The target is a DUF1150 family protein from Alphaproteobacteria; the sequence used here may be one domain of it.

Target sequence: MNNAENLTKTHLALPLAYVRRVHSRDLPPQIEVPEGVTDLYAIHGEDGEPLALVGDRKMAFAVARQNDYTPVSVH

Starting binder, the first parent sequence: SNEIEELANLVSFNLAWFNAAKGTLTAQIGKEKVTVSADPGDDPESEEAQLKMVRKLKEKIRERLKDPEFREKAKKAHEEFIELMKKLQ

Every structure and every binding effect described below comes from computation, and none has been measured in a laboratory.

The binder's L15, on its first strand, rests against I31 and L53 of the target, both greasy. What happens if this leucine becomes an acid, L15D?

Prediction: the replacement ranks far worse, and the parent sequence stays as it is. D15 keeps only a marginal touch on the target's L53. The likely reason is that a charged side chain is poorly suited to a greasy patch.

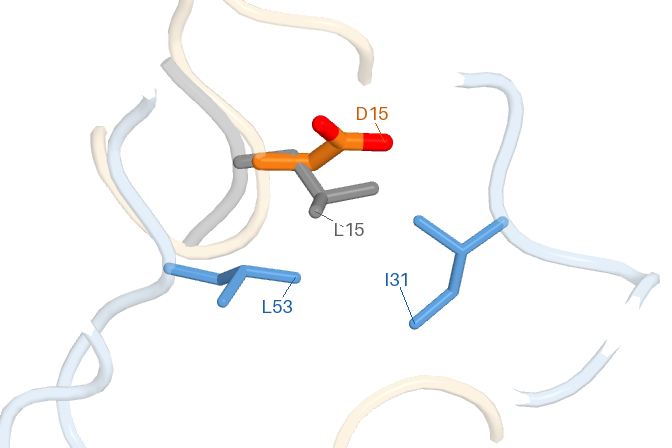
L15D in close-up, with the old side chain in gray, the new one in orange and target residues I31 and L53 in blue. Here and below, any dashes link polar atoms that lie close in one sampled model; some don't hold up in repeat predictions, and the text doesn't count them.

The next step pairs two replacements, F18M and M85Q. Binder F18, on strand 1, sits against the target's D56 and M59, while M85, on helix 3, lies on P50. Can the interface do without this aromatic ring and this greasy chain?

Prediction: a large loss, so neither change is kept. Neither new side chain can be placed with confidence, which leaves no contacts to interpret. Losing the ring, putting a polar group near P50, or both may be to blame; the pair doesn't say which.

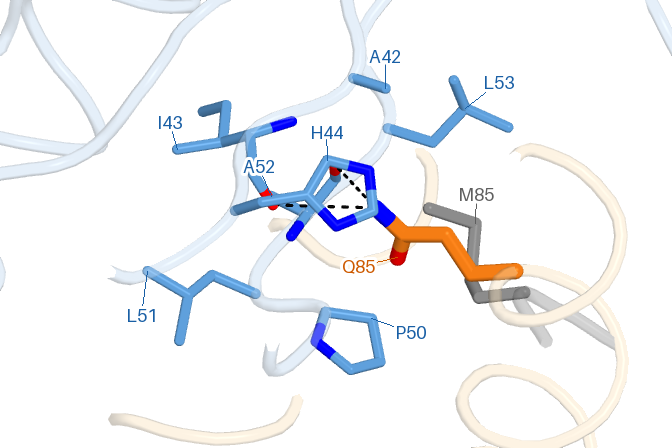
M85Q in close-up, with target residues H44, P50 and A52 among those drawn.

Now F13Y comes together with N19D. Binder F13, in the loop before strand 1, presses on V63 in a target helix; N19, on strand 1, has no steady contact with the target. Does adding a hydroxyl at one site and a negative charge at the other help?

Prediction: the pair ranks better, and both replacements enter the parent sequence. Y13 still covers V63 and now also meets the target's N67, whereas D19 remains without a steady contact. A plausible reason is that tyrosine keeps the aromatic ring while offering a polar group near a polar asparagine, though N19D may contribute too.

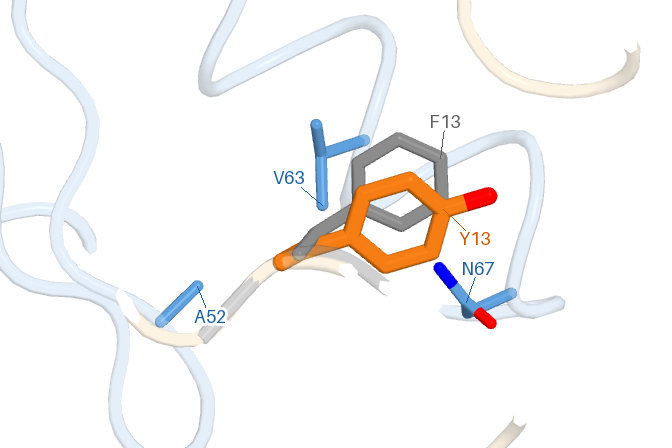
F13Y in close-up, beside target residues A52, V63 and N67.

Binder E79, on helix 3, has no steady contact with the target. Can reversing its charge, E79K, matter at all?

Prediction: a gain in ranking, and K79 joins the parent sequence. The lysine has no steady contact either. Elsewhere, the backbone of Y13 now pairs with that of the target's L53, W17 reaches V37 and L51 reaches Q66. The charge change may act at a distance, but the contacts don't establish how.

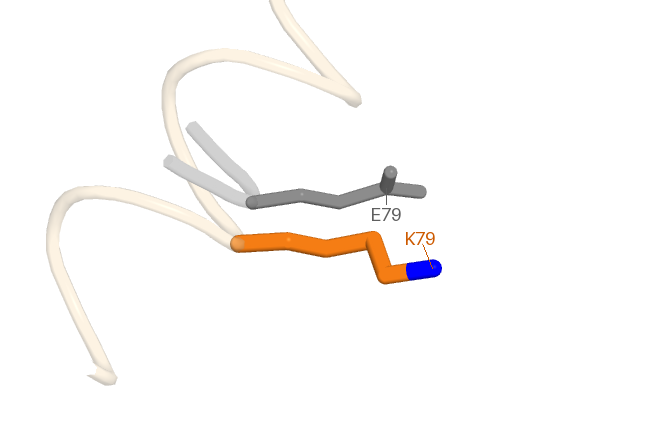
E79K in close-up, with no target residue near enough to be drawn.

This step combines N14V and Q50L. Binder N14, in the loop, pairs backbone to backbone with the target's L53, and Q50, on helix 2, lies against M59. Would two greasier side chains improve the fit?

Prediction: affinity is expected to fall sharply, and the parent sequence is unchanged. The pairing at position 14 survives and L50 touches K58 as well as M59, yet the hydrogen bond from the backbone of E45 to K58 disappears, as do W17's contact with V37 and M85's with H44. Those losses may outweigh the extra greasy contact, but the two replacements can't be separated.

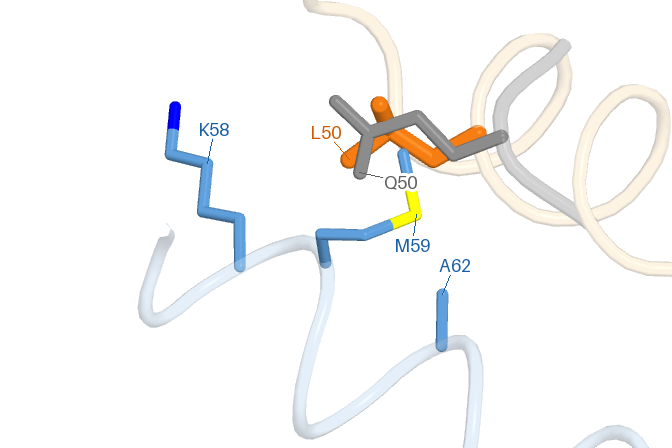
Q50L in close-up, with target residues K58, M59 and A62.

What if methionine takes two neighboring places, N14M and L15M? In the parent sequence, N14 holds its backbone pairing with the target's L53, and L15 rests its side chain on that same residue.

Prediction: the double replacement ranks lower and is dropped. M14 keeps the backbone pairing, but M15 makes only slight contact with I31 and L53. Methionine is greasy yet more flexible than leucine, which may weaken the packing; the pair leaves each share open.

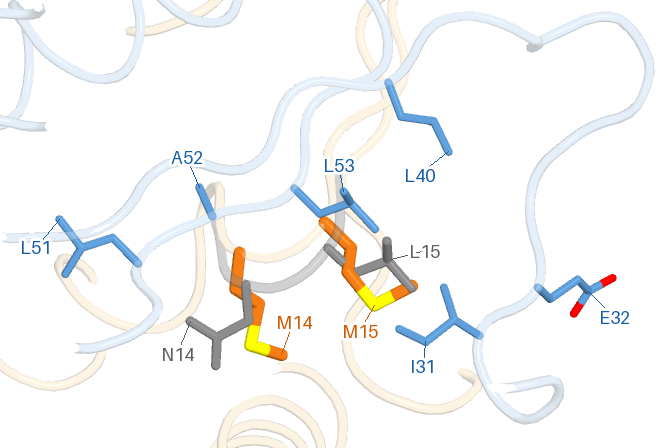
N14M and L15M in close-up, with target residues I31, L51 and L53 among those drawn.

N14M returns, this time with F81L. Binder F81, on helix 3, covers the target's P50, L51 and A52, and N14 is paired with L53 as before. Can a smaller, non-aromatic side chain do the work of F81?

Prediction: a heavy loss, with nothing carried forward. L81 leaves all three of its former partners and touches I31 instead. Losing the broad aromatic surface is a reasonable suspect, but N14M changes at the same time.

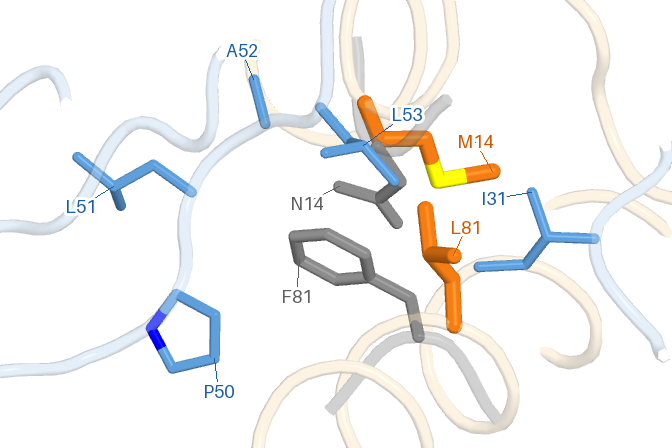
N14M and F81L in close-up, with target residues I31, P50, L51, A52 and L53.

Position 14 is now tested alone with N14I. The asparagine's recorded contact is the backbone pairing with the target's L53. If the backbone does the bonding, does the side chain matter?

Prediction: N14I ranks worse, so asparagine stays. The pairing is intact, but W17 loses V37 and M85 loses both A42 and H44. The isoleucine gains no target contact of its own, and a greasy side chain may simply suit this loop less well than a polar one.

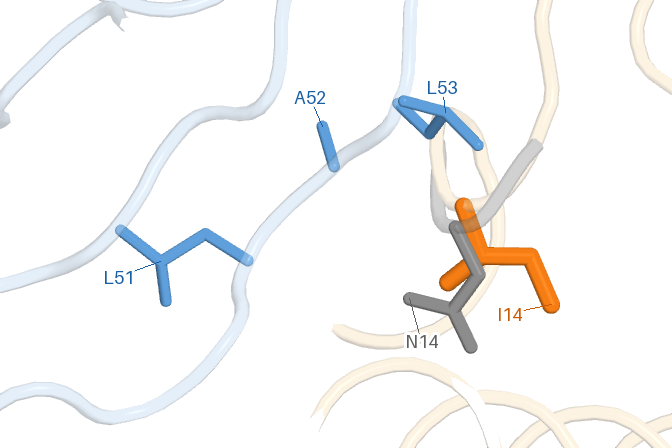
N14I in close-up, near target residues L51, A52 and L53.

Q89, the binder's last residue, only grazes R20 and H44 of the target. Does a large aromatic side chain, Q89W, make better use of that spot?

Prediction: it ranks far below the parent sequence, which keeps Q89. W89 does settle firmly against R20 and H44, but neighboring L88 loses V22, L51 loses Q66, and Y13 loses its backbone pairing with L53. The tryptophan's bulk may disturb more than it adds.

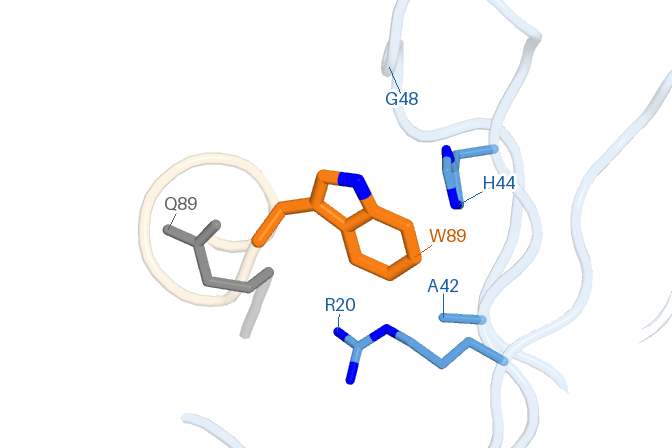
Q89W in close-up, with target residues R20, A42, H44 and G48.

L15K and L51E arrive together. L15 rests on the target's L53, and L51, on helix 2, covers A62 and Q66. Can opposite charges replace two greasy side chains?

Prediction: a severe drop, and neither is kept. K15 has only faint contact with I31 and L53, while E51 holds A62 but loses Q66. Charge fits poorly against greasy neighbors, a likely reason for the loss, though the shares of the two replacements remain unknown.

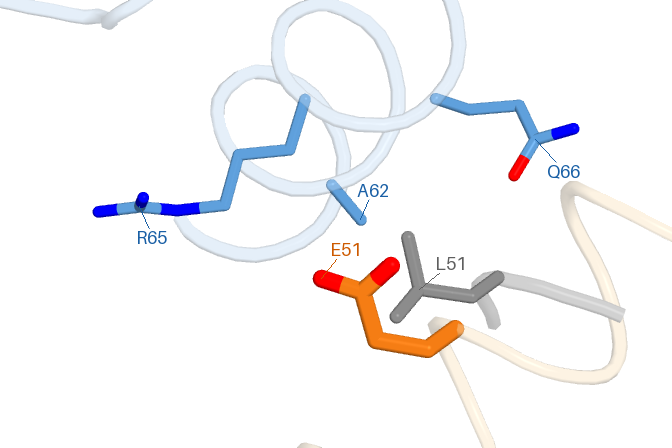
L51E in close-up, with target residues A62, R65 and Q66.

The next step joins L10K to Y13F. L10, on helix 1, has no steady target contact; Y13 covers V63 and N67 and pairs its backbone with L53. What follows from adding a charge at one site and removing a hydroxyl at the other?

Prediction: the combination is expected to reduce affinity, so the parent sequence stands. F13 still covers V63 and N67, but its backbone pairing is gone; K10 makes no steady contact. The missing hydroxyl may matter beside polar N67, if L10K isn't responsible.

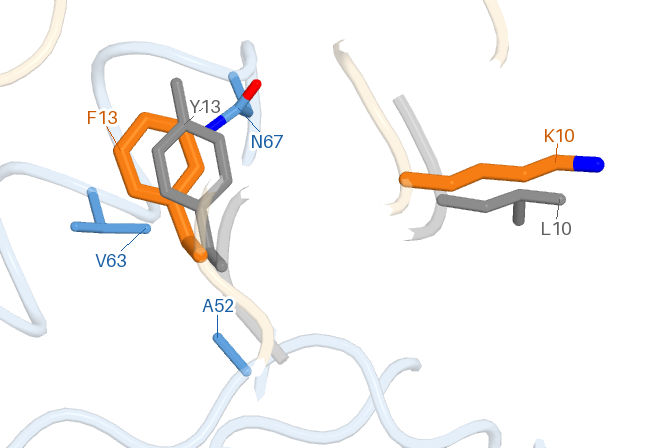
Y13F and L10K in close-up, with target residues A52, V63 and N67.

Does Y13F by itself behave differently, with L10 left alone and the same Y13 contacts at stake?

Prediction: this single replacement also ranks worse, and Y13 is retained. F13 again covers V63 and N67 without the backbone pairing, and W17 loses V37. Since the ring remains, the lost hydroxyl is the natural suspect.

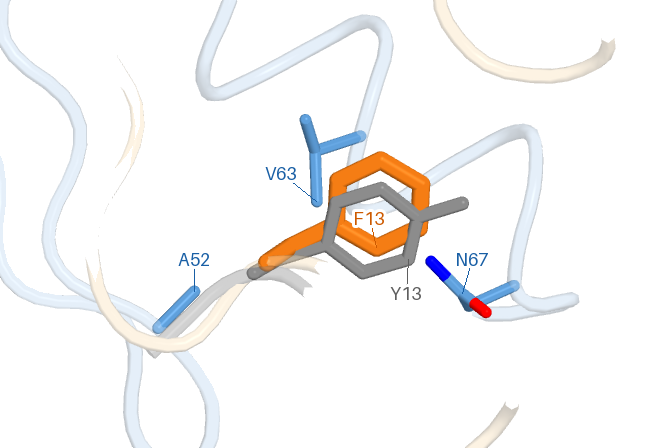
Y13F in close-up, with target residues A52, V63 and N67.

Next come N14H and L51Y. N14 contributes its backbone pairing with L53, and L51 covers A62 and Q66. Would two larger, ring-bearing side chains gain more surface?

Prediction: a large loss, and both are discarded. H14 keeps the pairing, and Y51 even adds R65 to its contacts. The contacts listed therefore don't explain the result; crowding by the bigger side chains is possible, but unproven.

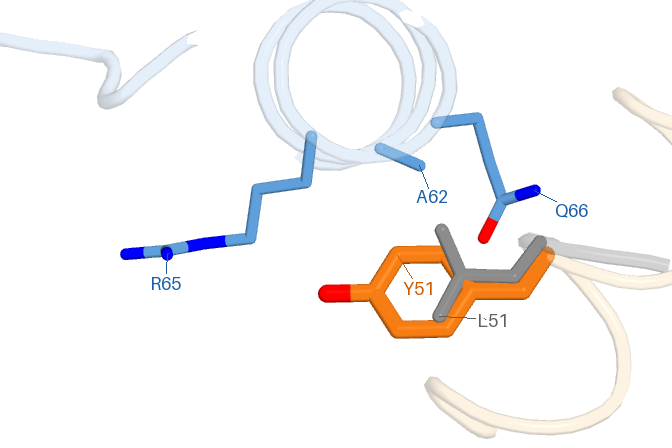
L51Y in close-up, with target residues A62, R65 and Q66.

L15Y is now combined with V54I. L15 lies on the target's L53, while binder V54, on helix 2, covers A62, V63 and Q66. Can both positions take a larger side chain?

Prediction: the pair ranks lower, leaving the parent sequence as it was. Y15 touches I31 and L53, and I54 adds M59, but W17 loses V33 and V37 and Y13 loses its backbone pairing. Extra size may push neighbors out of place, from either position.

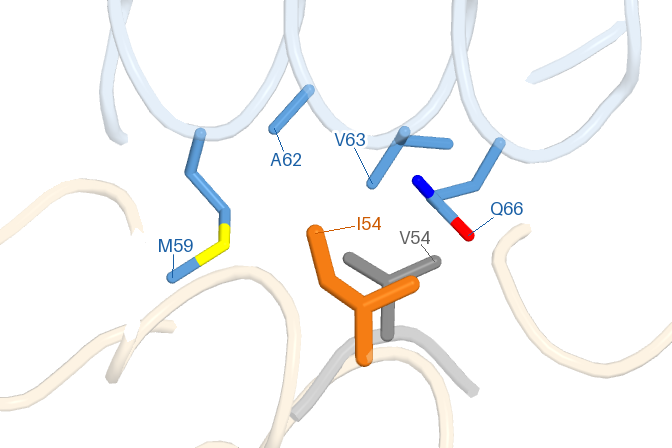
V54I in close-up, with target residues M59, A62, V63 and Q66.

Y13 meets V63 and N67 and pairs with L53. Could flexible methionine, Y13M, replace the aromatic ring?

Prediction: a large loss in ranking, so tyrosine remains. M13 touches L51, V63, N67 and Y69, but the backbone pairing goes, and F81 loses P50. Methionine lacks both ring and hydroxyl, which may explain why its wider reach doesn't compensate.

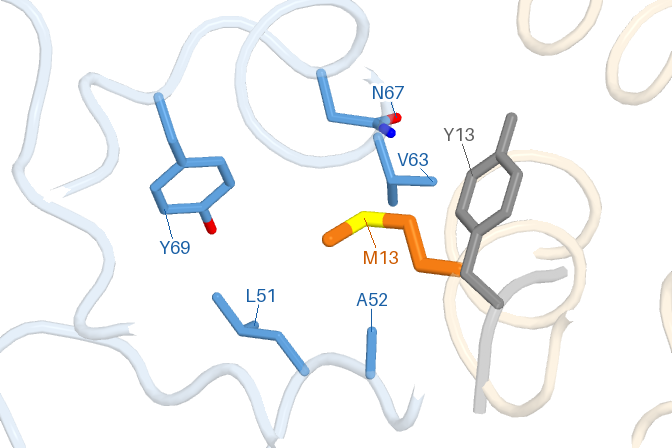
Y13M in close-up, with target residues L51, A52, V63, N67 and Y69.

L15 rests on the target's L53. Is a small, uncharged polar side chain, L15S, enough there?

Prediction: it ranks far worse and isn't adopted. S15 scarcely reaches L53, and W17 loses V33 and V37. Serine is probably too small and too polar to fill a greasy site.

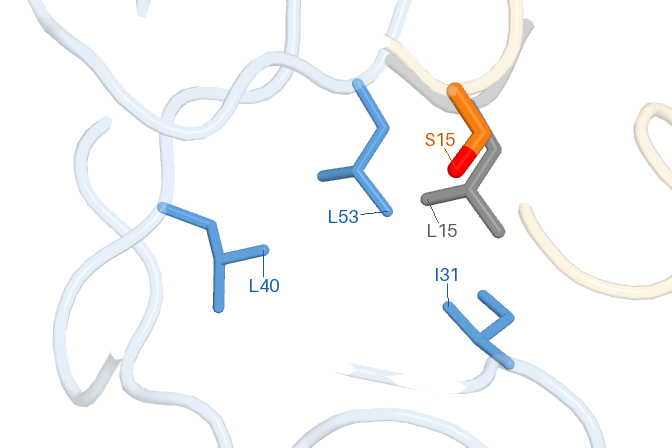
L15S in close-up, with target residues I31, L40 and L53.

The best design overall is therefore the parent sequence carrying F13Y, N19D and E79K, predicted to rank far above the starting binder: SNEIEELANLVSYNLAWFDAAKGTLTAQIGKEKVTVSADPGDDPESEEAQLKMVRKLKEKIRERLKDPEFREKAKKAHKEFIELMKKLQ

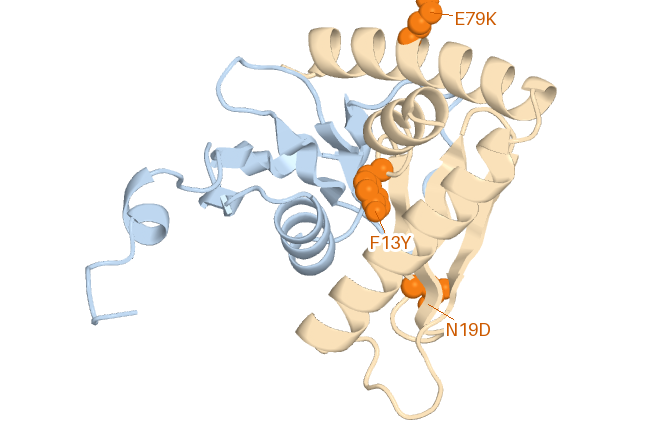
The whole final complex, with the target in pale blue, the binder in pale orange and the side chains that differ from the start as orange spheres.

What does this target want from a binder? The predictions favor a greasy leucine at position 15, against L53: aspartate and serine each fail badly alone, and methionine, lysine and tyrosine lose in company. At position 13 they favor tyrosine beside V63 and N67, since phenylalanine and methionine both rank lower on their own. Asparagine is the safer choice at 14, where isoleucine alone loses even though the backbone pairing with L53 survives.

The evidence is softer elsewhere. Helix 2 offers L51 and V54 to A62, V63 and Q66, and helix 3 offers F81 and M85 around P50; changes there lose, but always alongside another replacement. F18 and Q50, both near M59, carry the same doubt. W17, which spans V33, P34, V37, L40 and G55, is never replaced, so only its contacts argue for keeping it.

Away from direct contact, lysine at 79 is favored on its own, while N19D's share is unresolved. The things to avoid are charged or small polar side chains at 15, a greasy isoleucine at 14 and a bulky tryptophan at 89. New contacts alone are a poor guide: several replacements gain them and still rank worse.